Student: The target is phosphoglycolate phosphatase from Companilactobacillus: MKYIFFDFDGTIANTKLGTVKALAYMAQTLKLDDLGPDTYQKFIGPAITESLGKFYPDLPKSRYQEAIDAYDAYYKTEGLYQLTLYPQIEDVLAALKDDGYQLYISSAKVESLIKKLITHLNLDDYFTGLYGASEDEITRSSKEDILKYALENAQAKKDESIIIGDRATDIIGGIKNNIHTLGITYGFGSFQELREAGAESILEDPTELPSEIRSF

The starting minibinder is: MRFRSRFYYDDDAADADADRIRERGLQRLEDLLAAAGVDDYDLLDETKRDADGRSFFEFTIDERR

Modelled complex:
Amino acid sequence: MKYIFFDFDGTIANTKLGTVKALAYMAQTLKLDDLGPDTYQKFIGPAITESLGKFYPDLPKSRYQEAIDAYDAYYKTEGLYQLTLYPQIEDVLAALKDDGYQLYISSAKVESLIKKLITHLNLDDYFTGLYGASEDEITRSSKEDILKYALENAQAKKDESIIIGDRATDIIGGIKNNIHTLGITYGFGSFQELREAGAESILEDPTELPSEIRSF
Amino acid sequence: MRFRSRFYYDDDAADADADRIRERGLQRLEDLLAAAGVDDYDLLDETKRDADGRSFFEFTIDERR
Repeated sequence: MKYIFFDFDGTIANTKLGTVKALAYMAQTLKLDDLGPDTYQKFIGPAITESLGKFYPDLPKSRYQEAIDAYDAYYKTEGLYQLTLYPQIEDVLAALKDDGYQLYISSAKVESLIKKLITHLNLDDYFTGLYGASEDEITRSSKEDILKYALENAQAKKDESIIIGDRATDIIGGIKNNIHTLGITYGFGSFQELREAGAESILEDPTELPSEIRSF
Repeated sequence: MRFRSRFYYDDDAADADADRIRERGLQRLEDLLAAAGVDDYDLLDETKRDADGRSFFEFTIDERR
């Protein structure tokens, strides 16, 4: 194992507050039903267009850009920094770097926002590369496509690469790219979701990451 | 699938209290596995310390194919 790809939302940082508020703002702006924080939490992980299709099935695709623009109007200003790091995650990143791994972000969040967040959190020195969705959140938006893009730019060997994430889309994206998969339950997904997605390993505590990665 | 779960306990606790924490942790793990339909697995049970010196019980589950 040499190349470690992390999801951001629900894996490095708890982004629920800013995301839920941005989705509520989106719903108000488009005059859609407010689905509430528990439903909006399920938007965290998958591409926003996938979640719109699932949770607003009557919203025509012709309105998806309007929805994304409204979400972004709040998220890029008010919501972006409404987050917290998960406990001990910085110590875990330091330990993995000290063990000689190359660390990356591979996230459905827009790549320019990932870069802003990593700088805001003072995490720049841990990551070799930061990979996210395209600015339009459509051209490159699936976890599979983003991870493929990340692997190519990192020049990472697939048999020496692992994806770490909290949602089924992270695990499925890793399997489709033929890399190792590790699910974590301290984020927004469940043990059942990660197991059903086919995760090779599942952890509850971020401090277990260095020892588990060494066992691959 | 491999699953790993930790349950911290106080080194100064009586042995009976540590045993109760272990039993409660194992029961939680078994309930989680049952709810997810995992019924055929190997279990490894270890007592360990973390880098800060805190003691924990670690259960490692290896699901049989």

Where do they meet?

Tutor: The binder's first strand pairs with the target's strand around I202, while its helix covers target F191. Target R195, E204, E208 and E212 supply nearby charges. All structures and binding changes here are computed, not measured in a lab.

Student: Binder F3 rests against target F191, I202 and E204, Y8 grazes target D205, and L32 touches F191. Is F3L/Y8L/L32M predicted to be tighter or looser?

Tutor: Looser in the model, with no reliable pose. Altered packing around F191 may contribute, but the edits can't be separated.

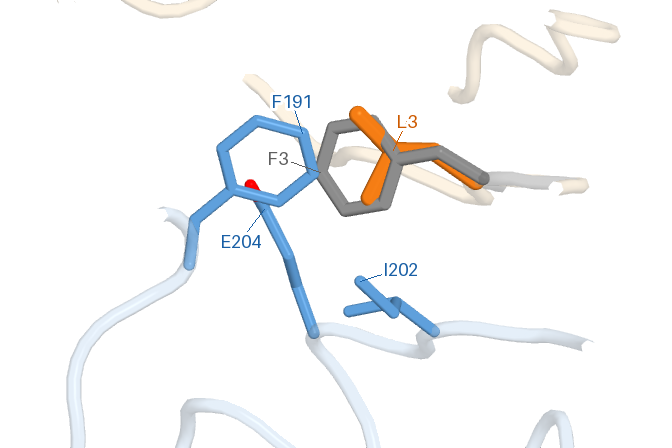
F3L beside target F191, I202 and E204, with the old side chain gray, the new one orange and target residues blue. These views use one predicted model apiece and draw its polar contacts as dashes; the discussion ignores those that don't recur across predictions.

Student: Binder S5 hydrogen-bonds to target E204, while A16 has no lasting contact. Would F3L/S5Y/A16D be expected to raise or lower binding?

Tutor: Lower it sharply, the prediction suggests. No convincing complex forms; tyrosine may be too bulky at position 5.

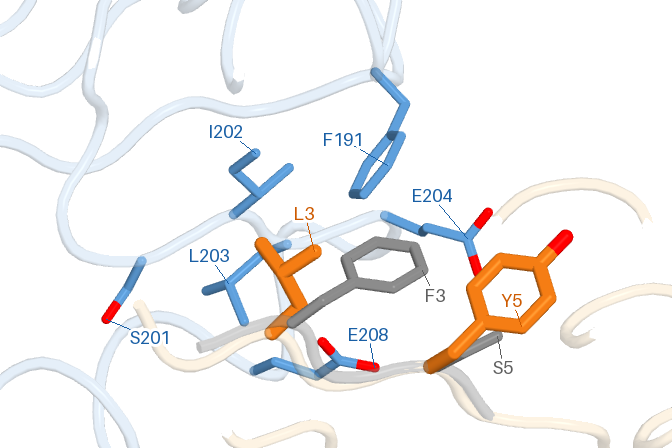
F3L/S5Y overlaid on the earlier pose, near target F191, I202 and E204.

Student: Binder R4, R6 and E63 form salt bridges with target E212, E208 and R195, respectively. Your verdict on R4Y/R6M/E63R?

Tutor: Much looser in the prediction, with no dependable placement. All three charge pairs are removed, and R63 might repel R195.

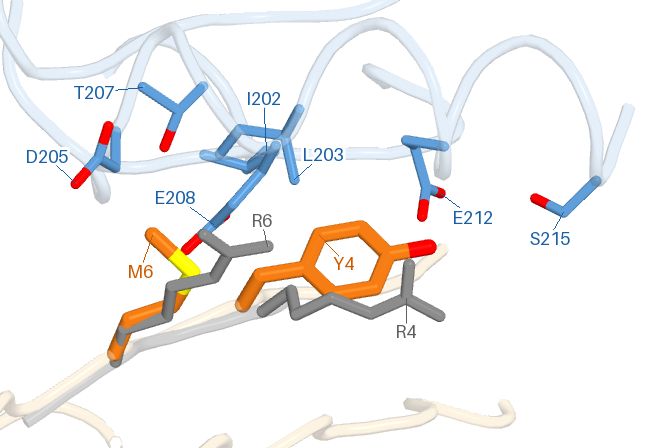
R4Y/R6M overlaid on the earlier pose, near target T207, E208 and E212.

Student: Would F3D/R4K/E63D, changing that phenylalanine and two of those bridging residues, hurt the modelled grip?

Tutor: Yes, predicted binding weakens greatly and the pose is uncertain. Two edits keep their charge, so I suspect aspartate facing the target's hydrophobic F191 and I202.

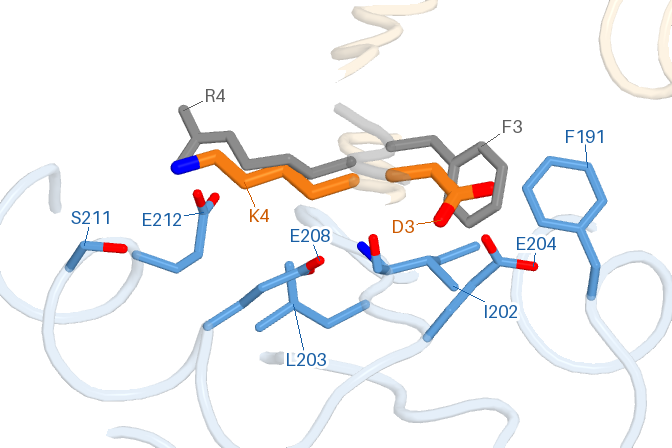
R4K/F3D overlaid on the earlier pose, near target F191, I202 and E212.

Student: Binder M1 nestles against target F191, R195 and I202. Is computed binding preserved in M1Q/R4H/E63Q?

Tutor: No, it's predicted to fall steeply, leaving no trustworthy pose. Losing hydrophobic packing and two charge pairs together could explain it.

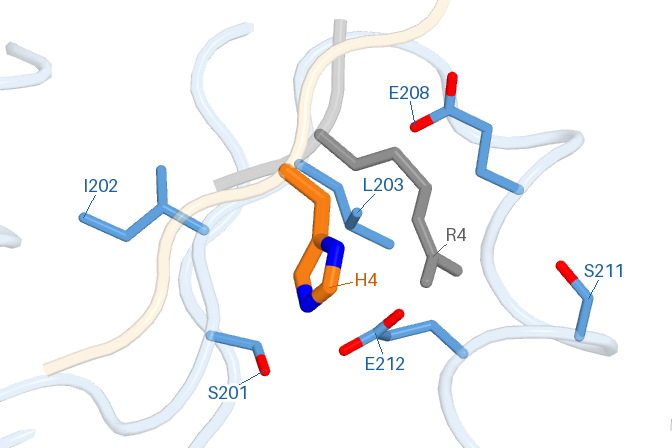
R4H near target I202, E208 and E212.

Student: Is R4N/R6S/L32A, replacing both glutamate-binding arginines and a leucine on target F191, predicted to be tighter or looser?

Tutor: Far looser, as modelled, without a settled pose. The shorter side chains probably can't reach their partners.

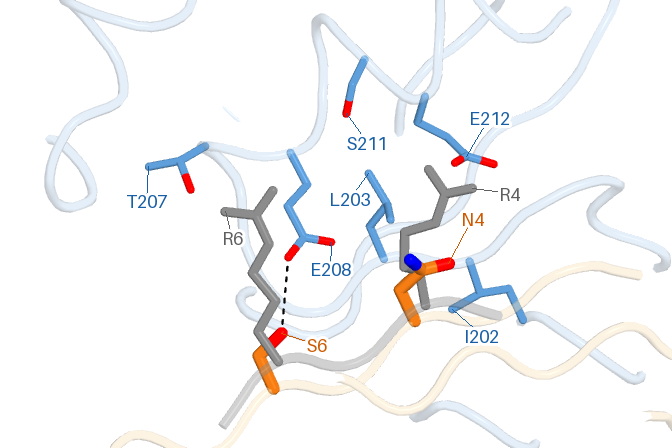
R4N/R6S near target T207, E208 and E212.

Student: Binder R2 makes backbone hydrogen bonds with target E200 and I202, touches S201 and bonds to S215. Would R2V be expected to raise or lower binding?

Tutor: Neither; the prediction changes little. Valine loses the serine contacts but keeps the backbone bonds, suggesting those matter more. The starting design remains the running best.

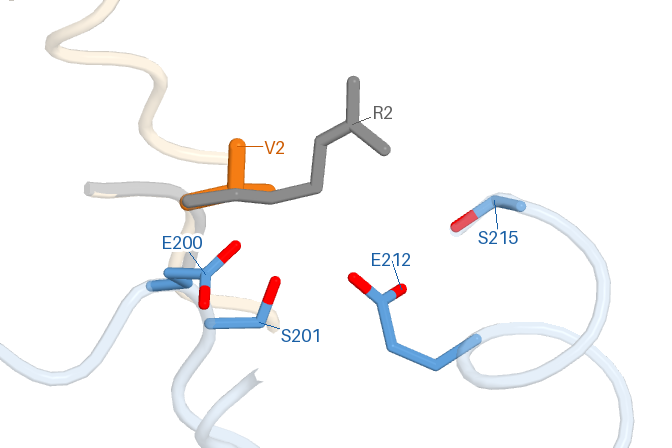
R2V near target E200, S201 and S215.

Student: Your verdict on M1S/R2N/S5K, where the old residues contact target F191, I202 and E204?

Tutor: Much looser, computationally, with no credible pose. Since position 2 tolerates valine, the lost methionine packing or the lysine seems the likelier cause.

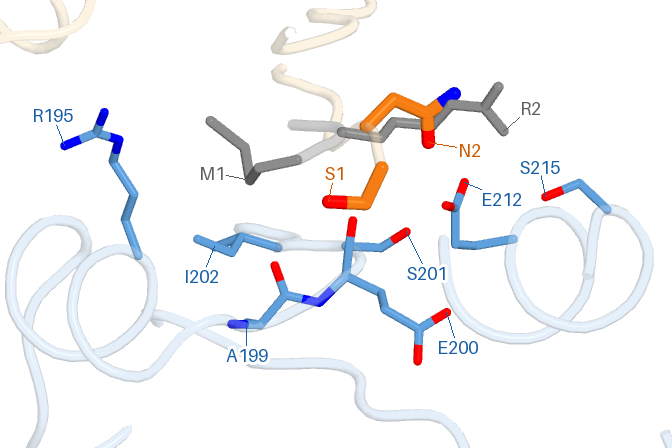
R2N/M1S overlaid on the earlier pose, near target R195, E200 and I202.

Student: Binder E58 sits close to target E208, another negative charge. Would E58R hurt the modelled grip?

Tutor: No, it's predicted to improve it. R58 forms a salt bridge with E208, apparently turning repulsion into attraction. This mutant becomes the running best.

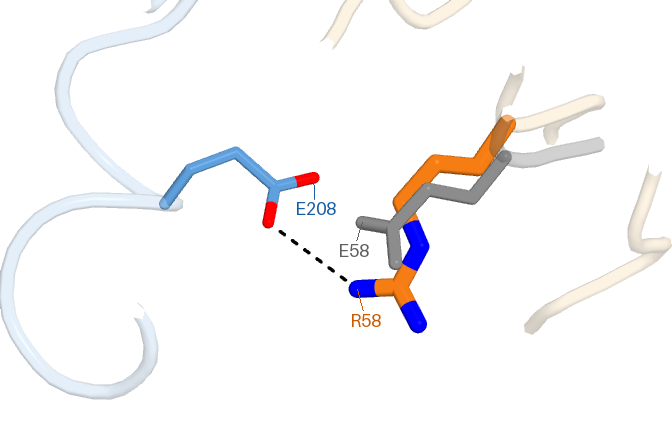
E58R beside target E208.

Student: Binder R20 and D40 have no stable target contacts, and F3 still lies on target F191, I202 and E204. Is computed binding preserved in F3L/R20A/D40S?

Tutor: Preserved and improved, by prediction, so all three carry forward. L3 keeps the same partners, and binder R54 gains a hydrogen bond to target Q88. No edit earns individual credit, but leucine evidently can fit here, despite the earlier losses.

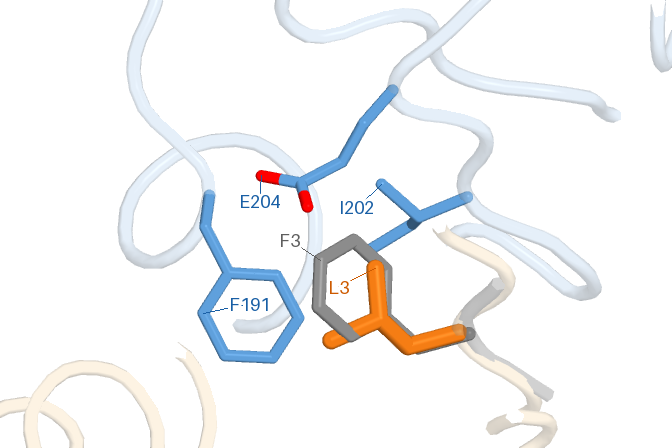
F3L against target F191, I202 and E204.

Student: Binder R4 pairs its backbone with target I202 and E204, touches L203 and bridges to E212. Is R4K alone modelled as tighter or looser?

Tutor: Neither; predicted affinity about matches the running best, which stays. Lysine keeps those contacts and also packs against E212, so either positive side chain seems to serve.

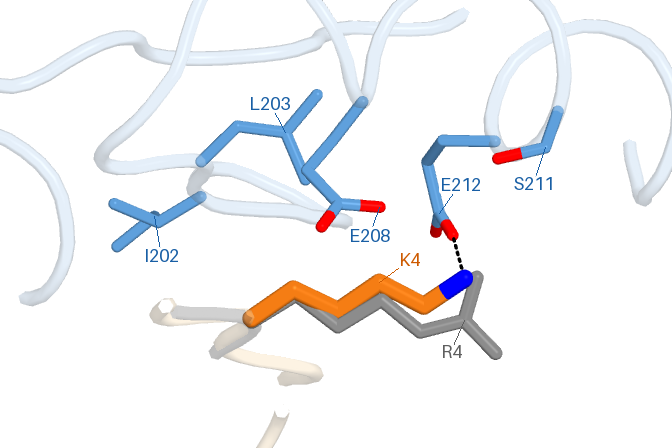
R4K near target I202, L203 and E212.

Student: Binder S5 both touches and hydrogen-bonds to target E204. Would S5K alone be expected to raise or lower binding?

Tutor: Lower it greatly, by prediction, and no reliable pose remains. Despite the complementary charge, lysine may not fit where serine does, consistent with both earlier mutants that enlarge this residue.

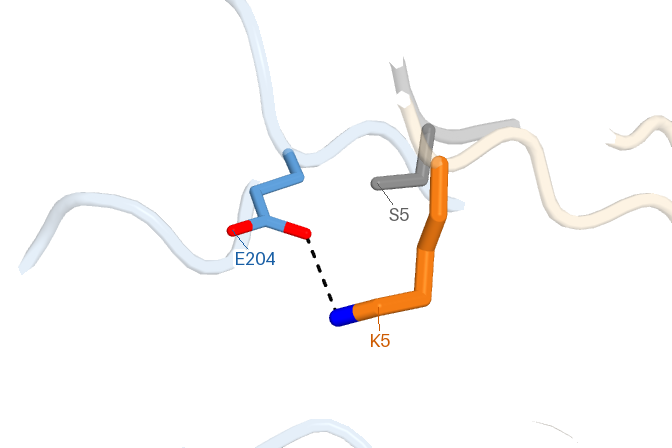
S5K beside target E204.

Student: Your verdict on A16G, at a binder helix position with no persistent target contact?

Tutor: Looser, the prediction says. G16 makes no contact either, but others shift: binder L3 and S5 lose packing on target E204 and R54 loses target Q88, while R4 and R6 gain polar contacts. Glycine may destabilize the helix.

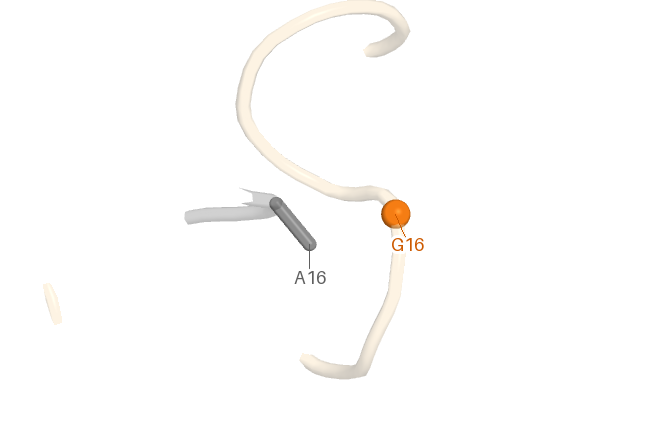
A16G, with no target residue close enough to draw.

Student: Binder L43 and D45 lie in the second strand, without steady target contacts. Would R4K/L43I/D45I, which also changes the residue bridging to target E212, hurt the modelled grip?

Tutor: No, it's expected to improve it, giving a new running best. K4 keeps the bridge, and binder R6 and R58 add packing on target T207 and E208, respectively, although the L3–E204 and R54–Q88 contacts go. As R4K alone is neutral, the isoleucines may help by stabilizing the binder's sheet.

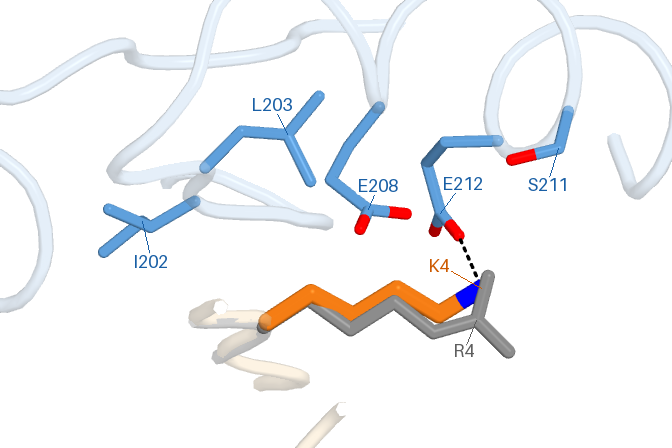
R4K near target L203, E208 and E212.

Student: Binder R6 touches target D205, hydrogen-bonds to T207 and bridges to E208; I21 and L26 have no regular contacts. Is computed binding preserved in R6Q/I21V/L26R?

Tutor: Preserved and improved, as modelled, so these carry forward. Q6 gives up the salt bridge but hydrogen-bonds to T207 and E208 and makes a backbone hydrogen bond to D205. That network may compensate, though the two helix edits, still without target contacts, could contribute.

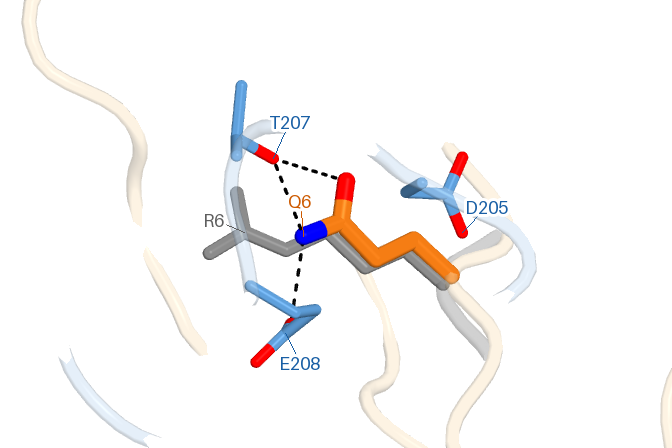
R6Q beside target D205, T207 and E208.

Student: Which design is best overall?

Tutor: That last mutant, with a confidently modelled interface and far better predicted binding than the start: MRLKSQFYYDDDAADADADAVRERGRQRLEDLLAAAGVDSYDILIETKRDADGRSFFRFTIDERR

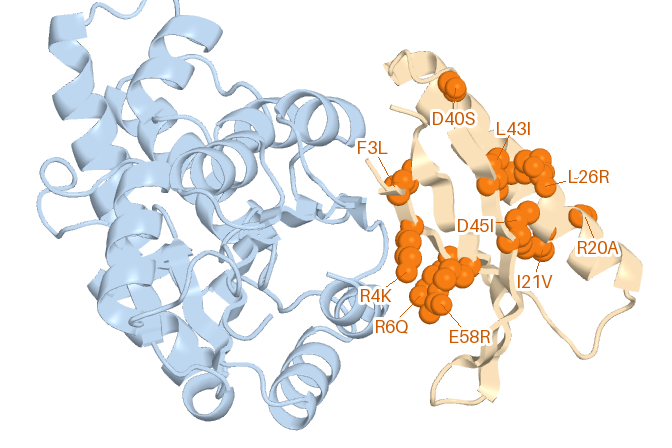
The final complex, with the target pale blue, the binder pale orange and side chains that differ from the start as orange spheres.

Student: What does this target want from a binder?

Tutor: The predictions favor a strand whose positions 2 and 4 pair with the backbone of target E200, I202 and E204, with some side-chain freedom at 2. They favor hydrophobic residues around target F191, supplied by binder M1, L3, L32, L33 and A36. Position 4 suits lysine or arginine facing target E212, position 5 a small serine beside E204, and position 6 glutamine or arginine bonding to T207 and E208.

Binder R58 complements target E208. The best design also retains binder R28 against target E204 and binder E63 against target R195, though neither is changed alone.

The predictions disfavor a negative charge at 58, lysine at 5 and glycine at 16. Less certainly, because the edits come in groups, they argue against tyrosine at 5, polar residues at 1 or 3, and removing several salt bridges at once.